Designing a minibinder against a DUF3052 domain-containing protein

The target is a DUF3052 domain-containing protein, or possibly one domain of it. Its binding site spans a helix, several strands and nearby loops, with hydrophobic side chains flanked by lysines.

Target sequence: MGIKENNKAILFNSDEEAIKNIKLPALDISDKLDSEFDYIHLFVKKQSEFTKLFPKLKEHLKPTGMLWVSWPKGKKLETDLNIKTVIKLGYDFGLVESTCLSVNEIWSGLKFTHPKKGKTYHNTYGKLKDKPDSPELDKSFIKRKS

Starting binder, 81 residues: GNNMTVAELRARVRRIARAFRREKDPEKRDELIDELFDLVAEFAQQNPEEGHEILAVRLYRMLGAGASDEELLRAIDEALQ

Backbone model:
């Protein structure tokens, strides 16, 4: 996960068993969204909750910070989220995905970060859709050998 | 589980791919793609030092770039050969 000891962190709607399974290092955990954070983790079941909370959390994410989103696997907990919608929504709010996690048998996770300067992102959704290459032009990224 | 091998990953991915190609219900097809990404995420977490994160990252980037489900399945099958 790239989370380091003493990172400044905040957890939203967290599931206690899921957090225990991650085995996080000792963190500087805040109860309030009143500063900038190295690590934010949003547990969310509905797209409406995602769209409400994600942009507010992004405003408190350090330039080098990680915003992890967790959502229920399959149709558990009556979720309307899946991997396709989570990626699209993250891009809609101007963050990019980088690393996945199977948190436990209920929750999936995906790490979002600020776009890095000088790096090309092959994305046709949201605020990043002005990046070069469409899916049809980006076949080199998904080379047949790799 | 923390015990998945590359051979087990390959076998389960191929089962998902076969089920997906036979499935006509769009919602069930999306569920199979979710299962696939959960499986790859689980494997990558269990095997962080073996470059398996590279596979998972590529698949997420392909999905973000608008790759079709069939393109995703083919890329995974080729990468696991």
């Amino acid at each position: 996960m790239g989370i380091k000891e003493n990172n400044k962190a905040i957890l939203f709607n967290s599931d206690e068993e899921a957090i225990k399974n991650i085995k996080l290092p000792a963190l500087d955990i805040s109860d309030k969204l009143d500063s900038e954070f190295d690590y934010i983790h949003l547990f969310v079941k509905k797209q409406s909750e995602f769209t409400k909370l994600f942009p507010k959390l992004k405003e408190h994410l350090k330039p080098t910070g990680m915003l992890w989103v967790s959502w229920p696997k399959g149709k558990k907990l009556e979720t309307d989220l899946n991997i396709k919608t989570v990626i699209k929504l993250g891009y809609d709010f101007g963050l990019v995905e980088s690393t996945c996690l199977s948190v436990n048998e209920i929750w999936s996770g995906l790490k979002f970060t600020h776009p890095k300067k000088g790096k090309t992102y092959h994305n046709t959704y949201g605020k990043l859709k002005d990046k070069p290459d469409s899916p049809e032009l980006d076949k080199s990224f998904i080379k047949r050998k790799s | 589980g923390n015990n998945m091998t590359v051979a087990e990953l390959r076998a389960r991915v191929r089962r998902i791919a076969r089920a997906f190609r036979r499935e006509k219900d769009p919602e069930k097809r999306d569920e199979l793609i979710d299962e696939l990404f959960d499986l790859v995420a689980e494997f990558a977490q269990q095997n962080p030092e073996e470059g398996h994160e590279i596979l998972a990252v590529r698949l997420y980037r392909m999905l973000g770039a608008g790759a079709s489900d069939e393109e995703l399945l083919r890329a995974i099958d080729e990468a696991l050969q």

Every structure and binding change here is computed, not measured.

At the start, the binder's second helix offers acidic side chains to target Lys75 and Lys84 and sets Phe37 against target Ile83. Its third helix meets target Ile83 and Ile87. Each round mutates the running best, initially this starting design.

Does Glu27Arg/Glu42Arg/Ala56Ser reduce binding to the target? No, predicted binding holds. Binder position 27 loses its salt bridge to target Lys75, and Ser56 makes no lasting contact. The new Arg42 rests against target Ser102 but lies near the like charge of Lys73. As the binder shifts, its Asp38 trades a hydrogen bond to target Ser108 for a salt bridge to Lys73, so gains may offset losses. The starting design stays.

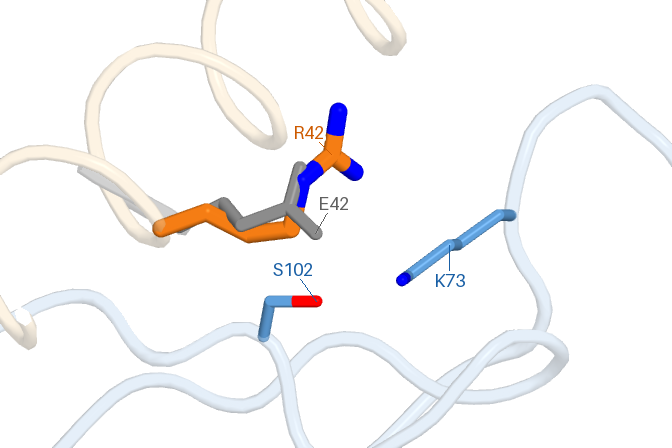
Glu42Arg beside target Lys73 and Ser102, with the old side chain gray, the new one orange and target residues blue. Here and below, any dashes link polar atoms that lie close in one sampled model; the description keeps to bonds found in a majority of the models.

Does Gly64Glu bring stronger binding than the running best? No, modelled binding is about the same. Glycine in the binder's third helix only grazes the target, whereas glutamate forms a salt bridge with target Lys84. The binder moves, gaining packing at Phe37 and Glu53 but losing some at Tyr60 and Leu63, which may cancel the benefit. The mutation is set aside.

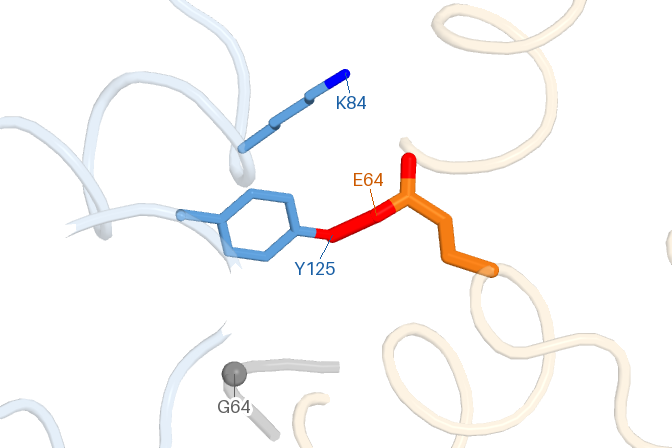
Gly64Glu near target Lys84 and Tyr125, with the old binder laid onto the new pose.

Does Glu27Gln/Asp34Leu/Tyr60Asp hurt binding? Yes, it is predicted to hurt, and it is dropped. The variant cannot be placed reliably, so only the old contacts guide us. Binder Glu27 pairs with target Lys75, Asp34 hydrogen-bonds to the backbone of target Ile83, and Tyr60 covers a largely hydrophobic patch. An aspartate on that patch, near target Glu97, could be costly, but any of the three mutations may contribute.

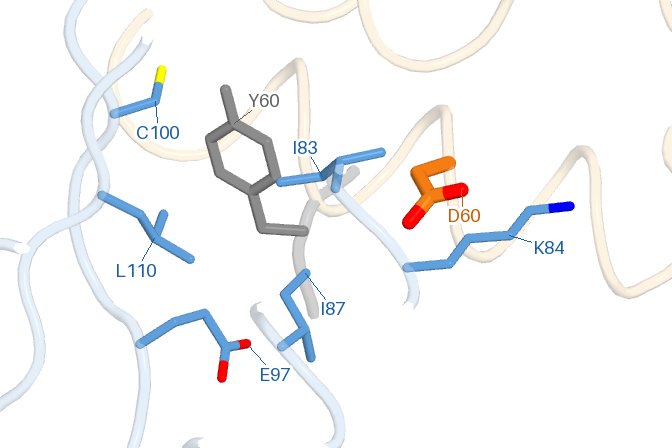
Tyr60Asp laid onto the earlier pose, near target Ile83, Ile87, Glu97, Cys100 and Leu110.

Good or bad for binding: Glu31Thr/Asp38Tyr/Leu63Trp? Bad, by prediction, and the bound arrangement is uncertain. The binder gives up acidic side chains that meet target Lys75 and Lys73, and a bulky ring replaces the leucine lying against target Ile83, Lys84 and Ile87. Lost attraction and crowding are both plausible causes. None of these is kept.

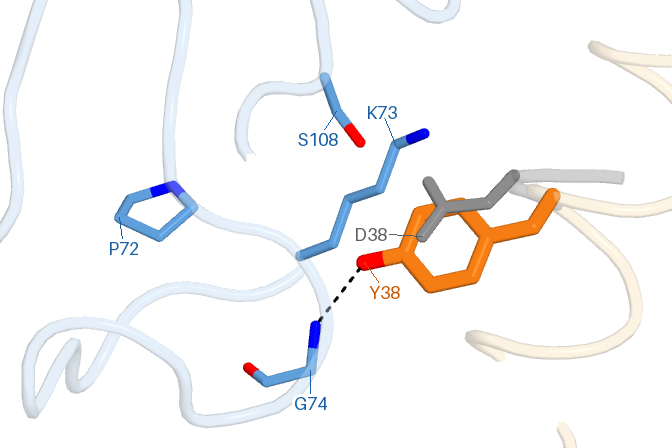
Asp38Tyr beside target Pro72, Lys73, Gly74 and Ser108.

What is the expected effect of Pro48Ile? It is expected to diminish binding, so proline stays. This binder loop residue has no stable contact with the target, and the variant has no dependable placement, so contacts do not explain the result. Perhaps proline's rigidity helps position the neighbouring helices.

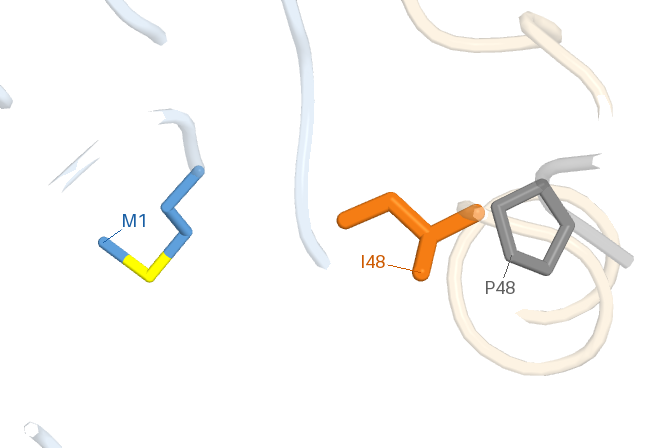
Pro48Ile shown with target Met1.

Does Ile33Leu/Tyr60Leu/Arg61Met reduce binding? No, it increases predicted binding and becomes the running best. In a shifted pose, all three new side chains meet target Tyr125. Binder Leu33 still touches target Lys84, while Leu60 retains target Ile83 and hydrogen-bonds through its backbone to Tyr125. Met61 replaces an arginine that sits near the like charge of target Lys119, lies along target Asn123 to Tyr125, and makes a backbone hydrogen bond to Thr124.

Binder Phe37 also gains target Trp71 and Cys100, though binder Leu63 loses packing. Relieving repulsion and engaging the target loop probably help, but no single mutation can take the credit.

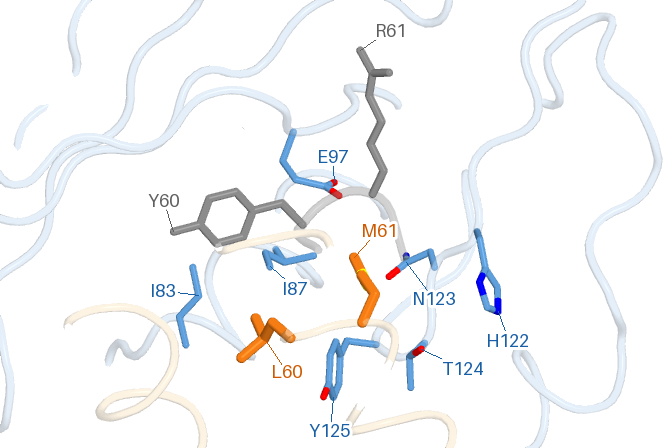
Arg61Met and Tyr60Leu near target Ile83 and His122 to Tyr125, with the old binder laid onto the new pose.

Does Ala56Tyr/Ala65Phe bring stronger binding than the running best? No, computed binding weakens. These third-helix alanines hardly reach the target. The tyrosine now contacts target Glu97, Cys100 and Leu110, and the phenylalanine reaches Leu137. Yet the binder shifts and loses backbone hydrogen bonds to target Cys100 and Thr124, suggesting that the added bulk displaces it. Both alanines stay.

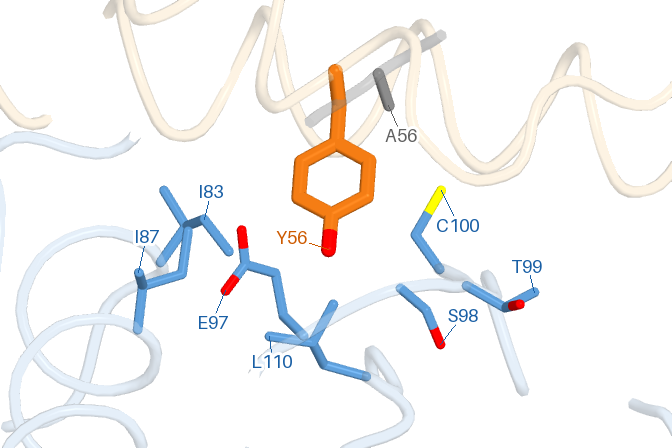
Ala56Tyr among target residues including Glu97, Cys100 and Leu110.

Does Arg29His hurt binding? No, predicted binding is essentially unchanged. Neither side chain at this second-helix position keeps in touch with the target, which likely explains the tolerance. Arginine is retained.

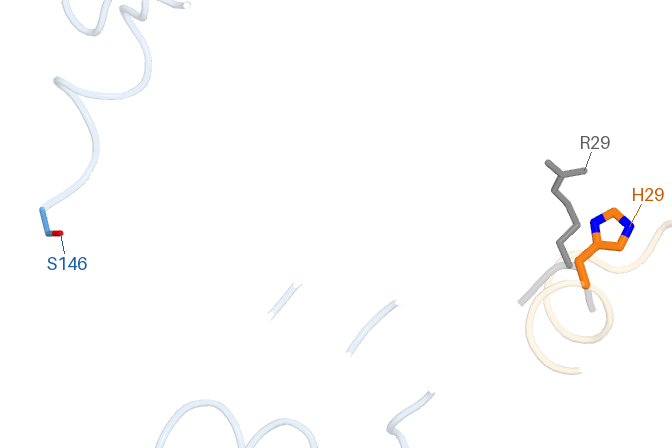
Arg29His shown with target Ser146.

Is Asp30His good or bad for binding? Bad, with a large predicted loss. Binder Asp30, on the second helix, forms a salt bridge with target Lys84, which a mostly neutral histidine would struggle to replace. That is a likely cause, although the variant's position is too uncertain to confirm it. Aspartate stays.

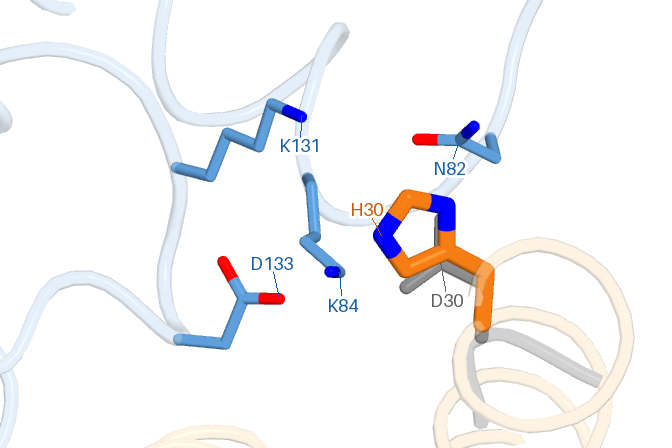
Asp30His near target Asn82, Lys84, Lys131 and Asp133.

What should we expect from Gln45Ser/Val57Lys? Diminished binding is predicted. Binder Ser45 keeps the hydrogen bond to the backbone of target Ser102 but loses glutamine's packing against Leu101 and Ser102. Where valine simply touches target Glu97, lysine adds a salt bridge and a hydrogen bond. Meanwhile, binder Met61 loses its bond to target Thr124. The gains apparently fall short of the losses, and the pair is discarded.

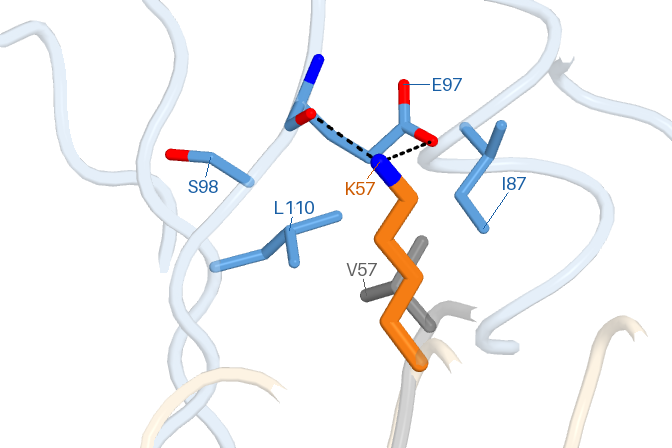
Val57Lys beside target Ile87, Glu97, Ser98 and Leu110.

Does Val57Tyr reduce binding? Yes, modelled binding falls. Tyrosine leans on target Glu97 just as valine does, so the contacts offer no clear explanation. This third-helix position may suit a compact side chain, which would fit the lysine variant too. Valine stays.

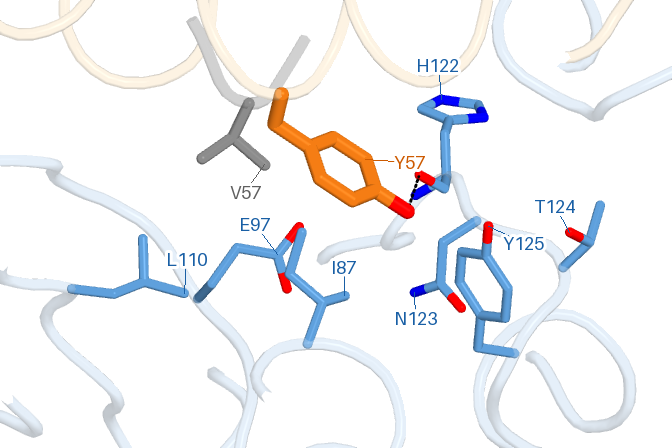
Val57Tyr near target Ile87, Glu97, Leu110 and Tyr125.

Does Ala44Glu/Gly64Glu bring stronger binding than the running best? Yes, stronger binding is predicted, and both are carried forward. Binder Glu44 just brushes target Cys100, where alanine makes no lasting contact. Glu64 replaces glycine's backbone hydrogen bond to target Tyr125 with packing and a hydrogen bond of its own, and forms a salt bridge with target Lys84.

The pose adjusts, bringing binder Ile54 against target Glu97 and binder Val57 against target Ile87, while binder Leu33 and Glu53 lose contacts. Recall that Gly64Glu alone makes little difference in the starting design. The improvement here may depend on the remodelled third helix, on Glu44, or on both.

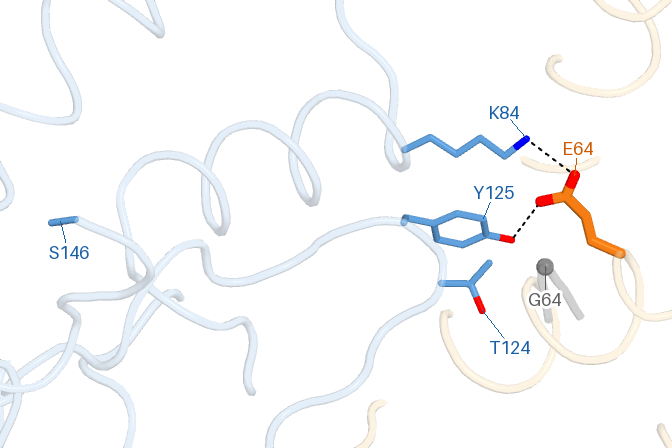
Gly64Glu near target Lys84, Thr124 and Tyr125.

Does Phe37Tyr hurt binding? No, it is predicted to help, and it joins the running best. The ring keeps its place against target Trp71, Ile83 and Cys100, and tyrosine adds a hydrogen bond to the backbone of target Gly109. Farther along the second helix, binder Ala41 and Glu44 gain packing. The hydroxyl seems to supply a polar anchor without sacrificing the hydrophobic fit.

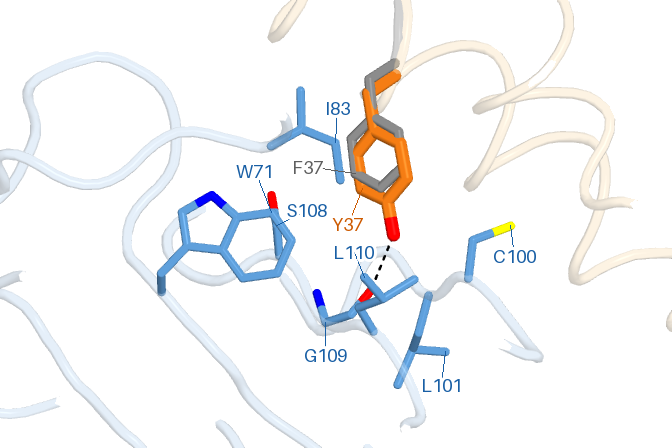
Phe37Tyr among target Trp71, Ile83, Cys100 and Gly109.

Good or bad for binding: Tyr37Phe/Asp38Ser/Glu44Asp? Bad, as computed. The hydrogen bond to target Gly109 disappears. Serine only skims target Lys73 and Ser108, losing aspartate's packing and hydrogen bond, and the shorter binder Asp44 scarcely reaches target Cys100. Binder Ala41 loses packing too. The cost may be spread along the second helix, and the running best stands.

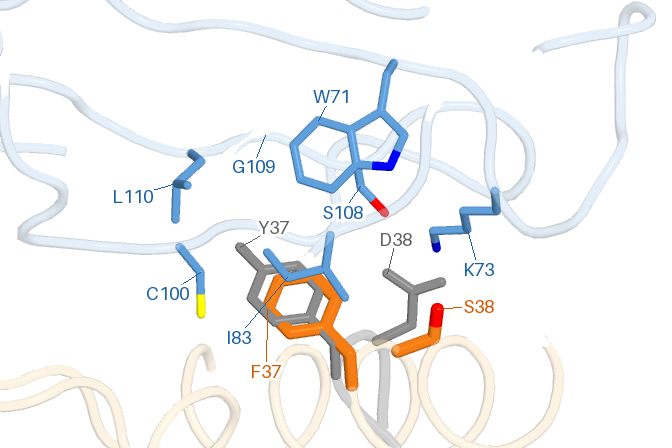
Tyr37Phe and Asp38Ser near target Trp71, Lys73, Ser108 and Gly109.

In short, what is the expected effect of Tyr37Thr? It is expected to diminish binding greatly. Threonine makes only glancing contact with target Ile83 and Cys100, losing both Trp71 and the bond to Gly109, and the binder shifts. It is probably too small to fill the ring's space, and its hydroxyl too close to the helix to substitute. Tyrosine stays.

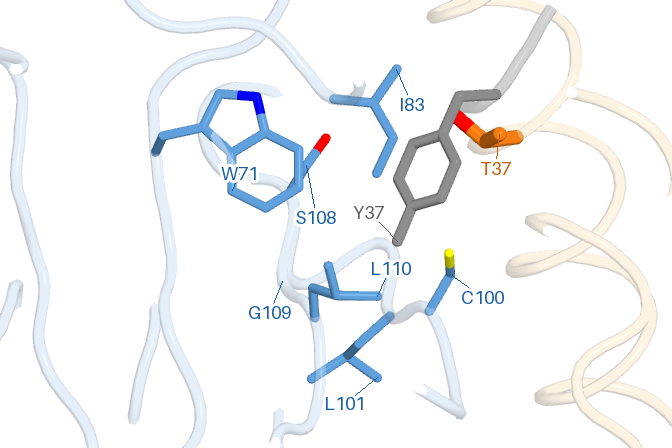
Tyr37Thr facing target Trp71, Ile83, Cys100 and Gly109.

Does Glu44Leu/Leu60Met/Glu64Gln reduce binding? Yes, predicted binding drops sharply. Binder Leu44 hardly meets target Cys100, and Met60 keeps target Ile83 but lets go of Tyr125. Neutral Gln64 loses both the salt bridge to target Lys84 and the hydrogen bond to Tyr125. Releasing these target residues plausibly drives the loss, though the pose also moves and the mutations are not separated. All are rejected.

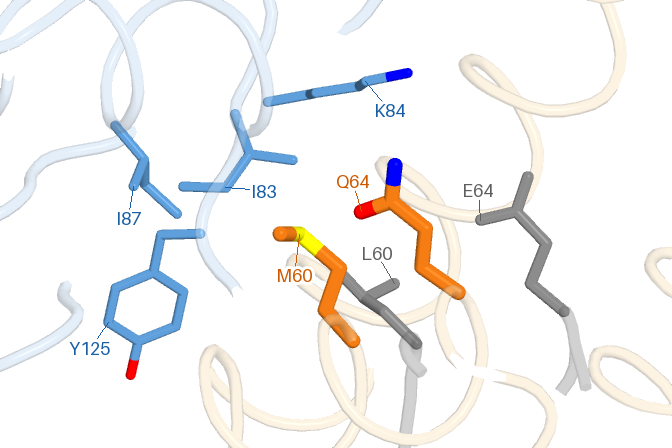
Leu60Met and Glu64Gln near target Ile83, Lys84, Ile87 and Tyr125.

Does Glu27Asn/Leu33Ser/Ile54Ala bring stronger binding than the running best? No, modelled binding is far weaker. Asparagine forfeits the salt bridge to target Lys75, and serine the packing against Lys84. In the binder's loop, Ile54 lies along target Glu97 to Cys100, whereas alanine holds only Ser98, albeit with a backbone hydrogen bond. Since the first round tolerates losing the same salt bridge, lost packing seems the likelier cause. These mutations are left behind.

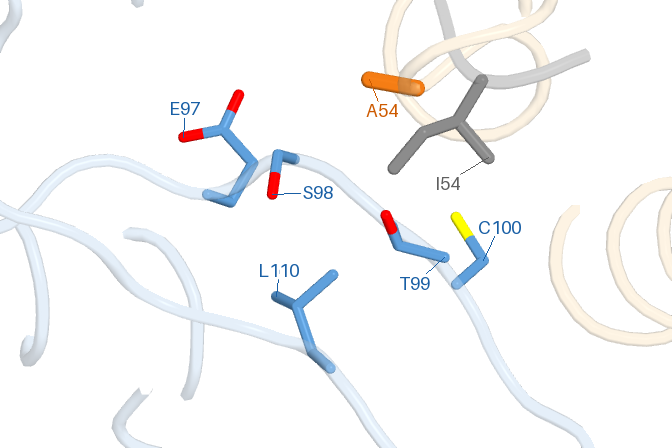
Ile54Ala beside target Glu97 to Cys100 and Leu110.

The best design overall carries Ile33Leu/Phe37Tyr/Ala44Glu/Tyr60Leu/Arg61Met/Gly64Glu. It is predicted to bind far better than the start, and its interface is modelled with confidence.

Final sequence: GNNMTVAELRARVRRIARAFRREKDPEKRDELLDELYDLVAEFEQQNPEEGHEILAVRLLMMLEAGASDEELLRAIDEALQ

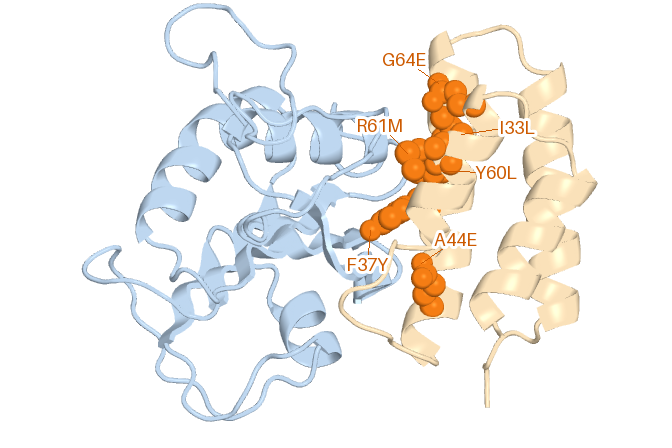
The whole final complex, with the target pale blue, the binder pale orange and side chains that differ from the start as orange spheres.

So what does this target want from a binder? The predictions favor tyrosine at binder position 37, with its ring against target Trp71, Ile83 and Cys100 and a hydrogen bond to the Gly109 backbone. Around it, they favor acidic side chains facing the target's lysines, most clearly binder Asp30 opposite target Lys84. Binder Glu31, Asp34 and Asp38 extend that polar network, though they are tested only in combination.

Also on the evidence of combined mutations, the predictions favor binder Leu60, Met61 and Glu64 around target Tyr125, with the glutamate reaching Lys84. They favor hydrophobic bulk at binder positions 33 and 54, and long polar side chains at 44 and 45.

They disfavor shrinking binder position 37 to threonine, replacing Asp30 with histidine or Pro48 with isoleucine, and adding bulky rings at position 57 or at 56 and 65 together. An extra contact or salt bridge does not guarantee better predicted binding, because the rest of the interface may give up as much as it gains.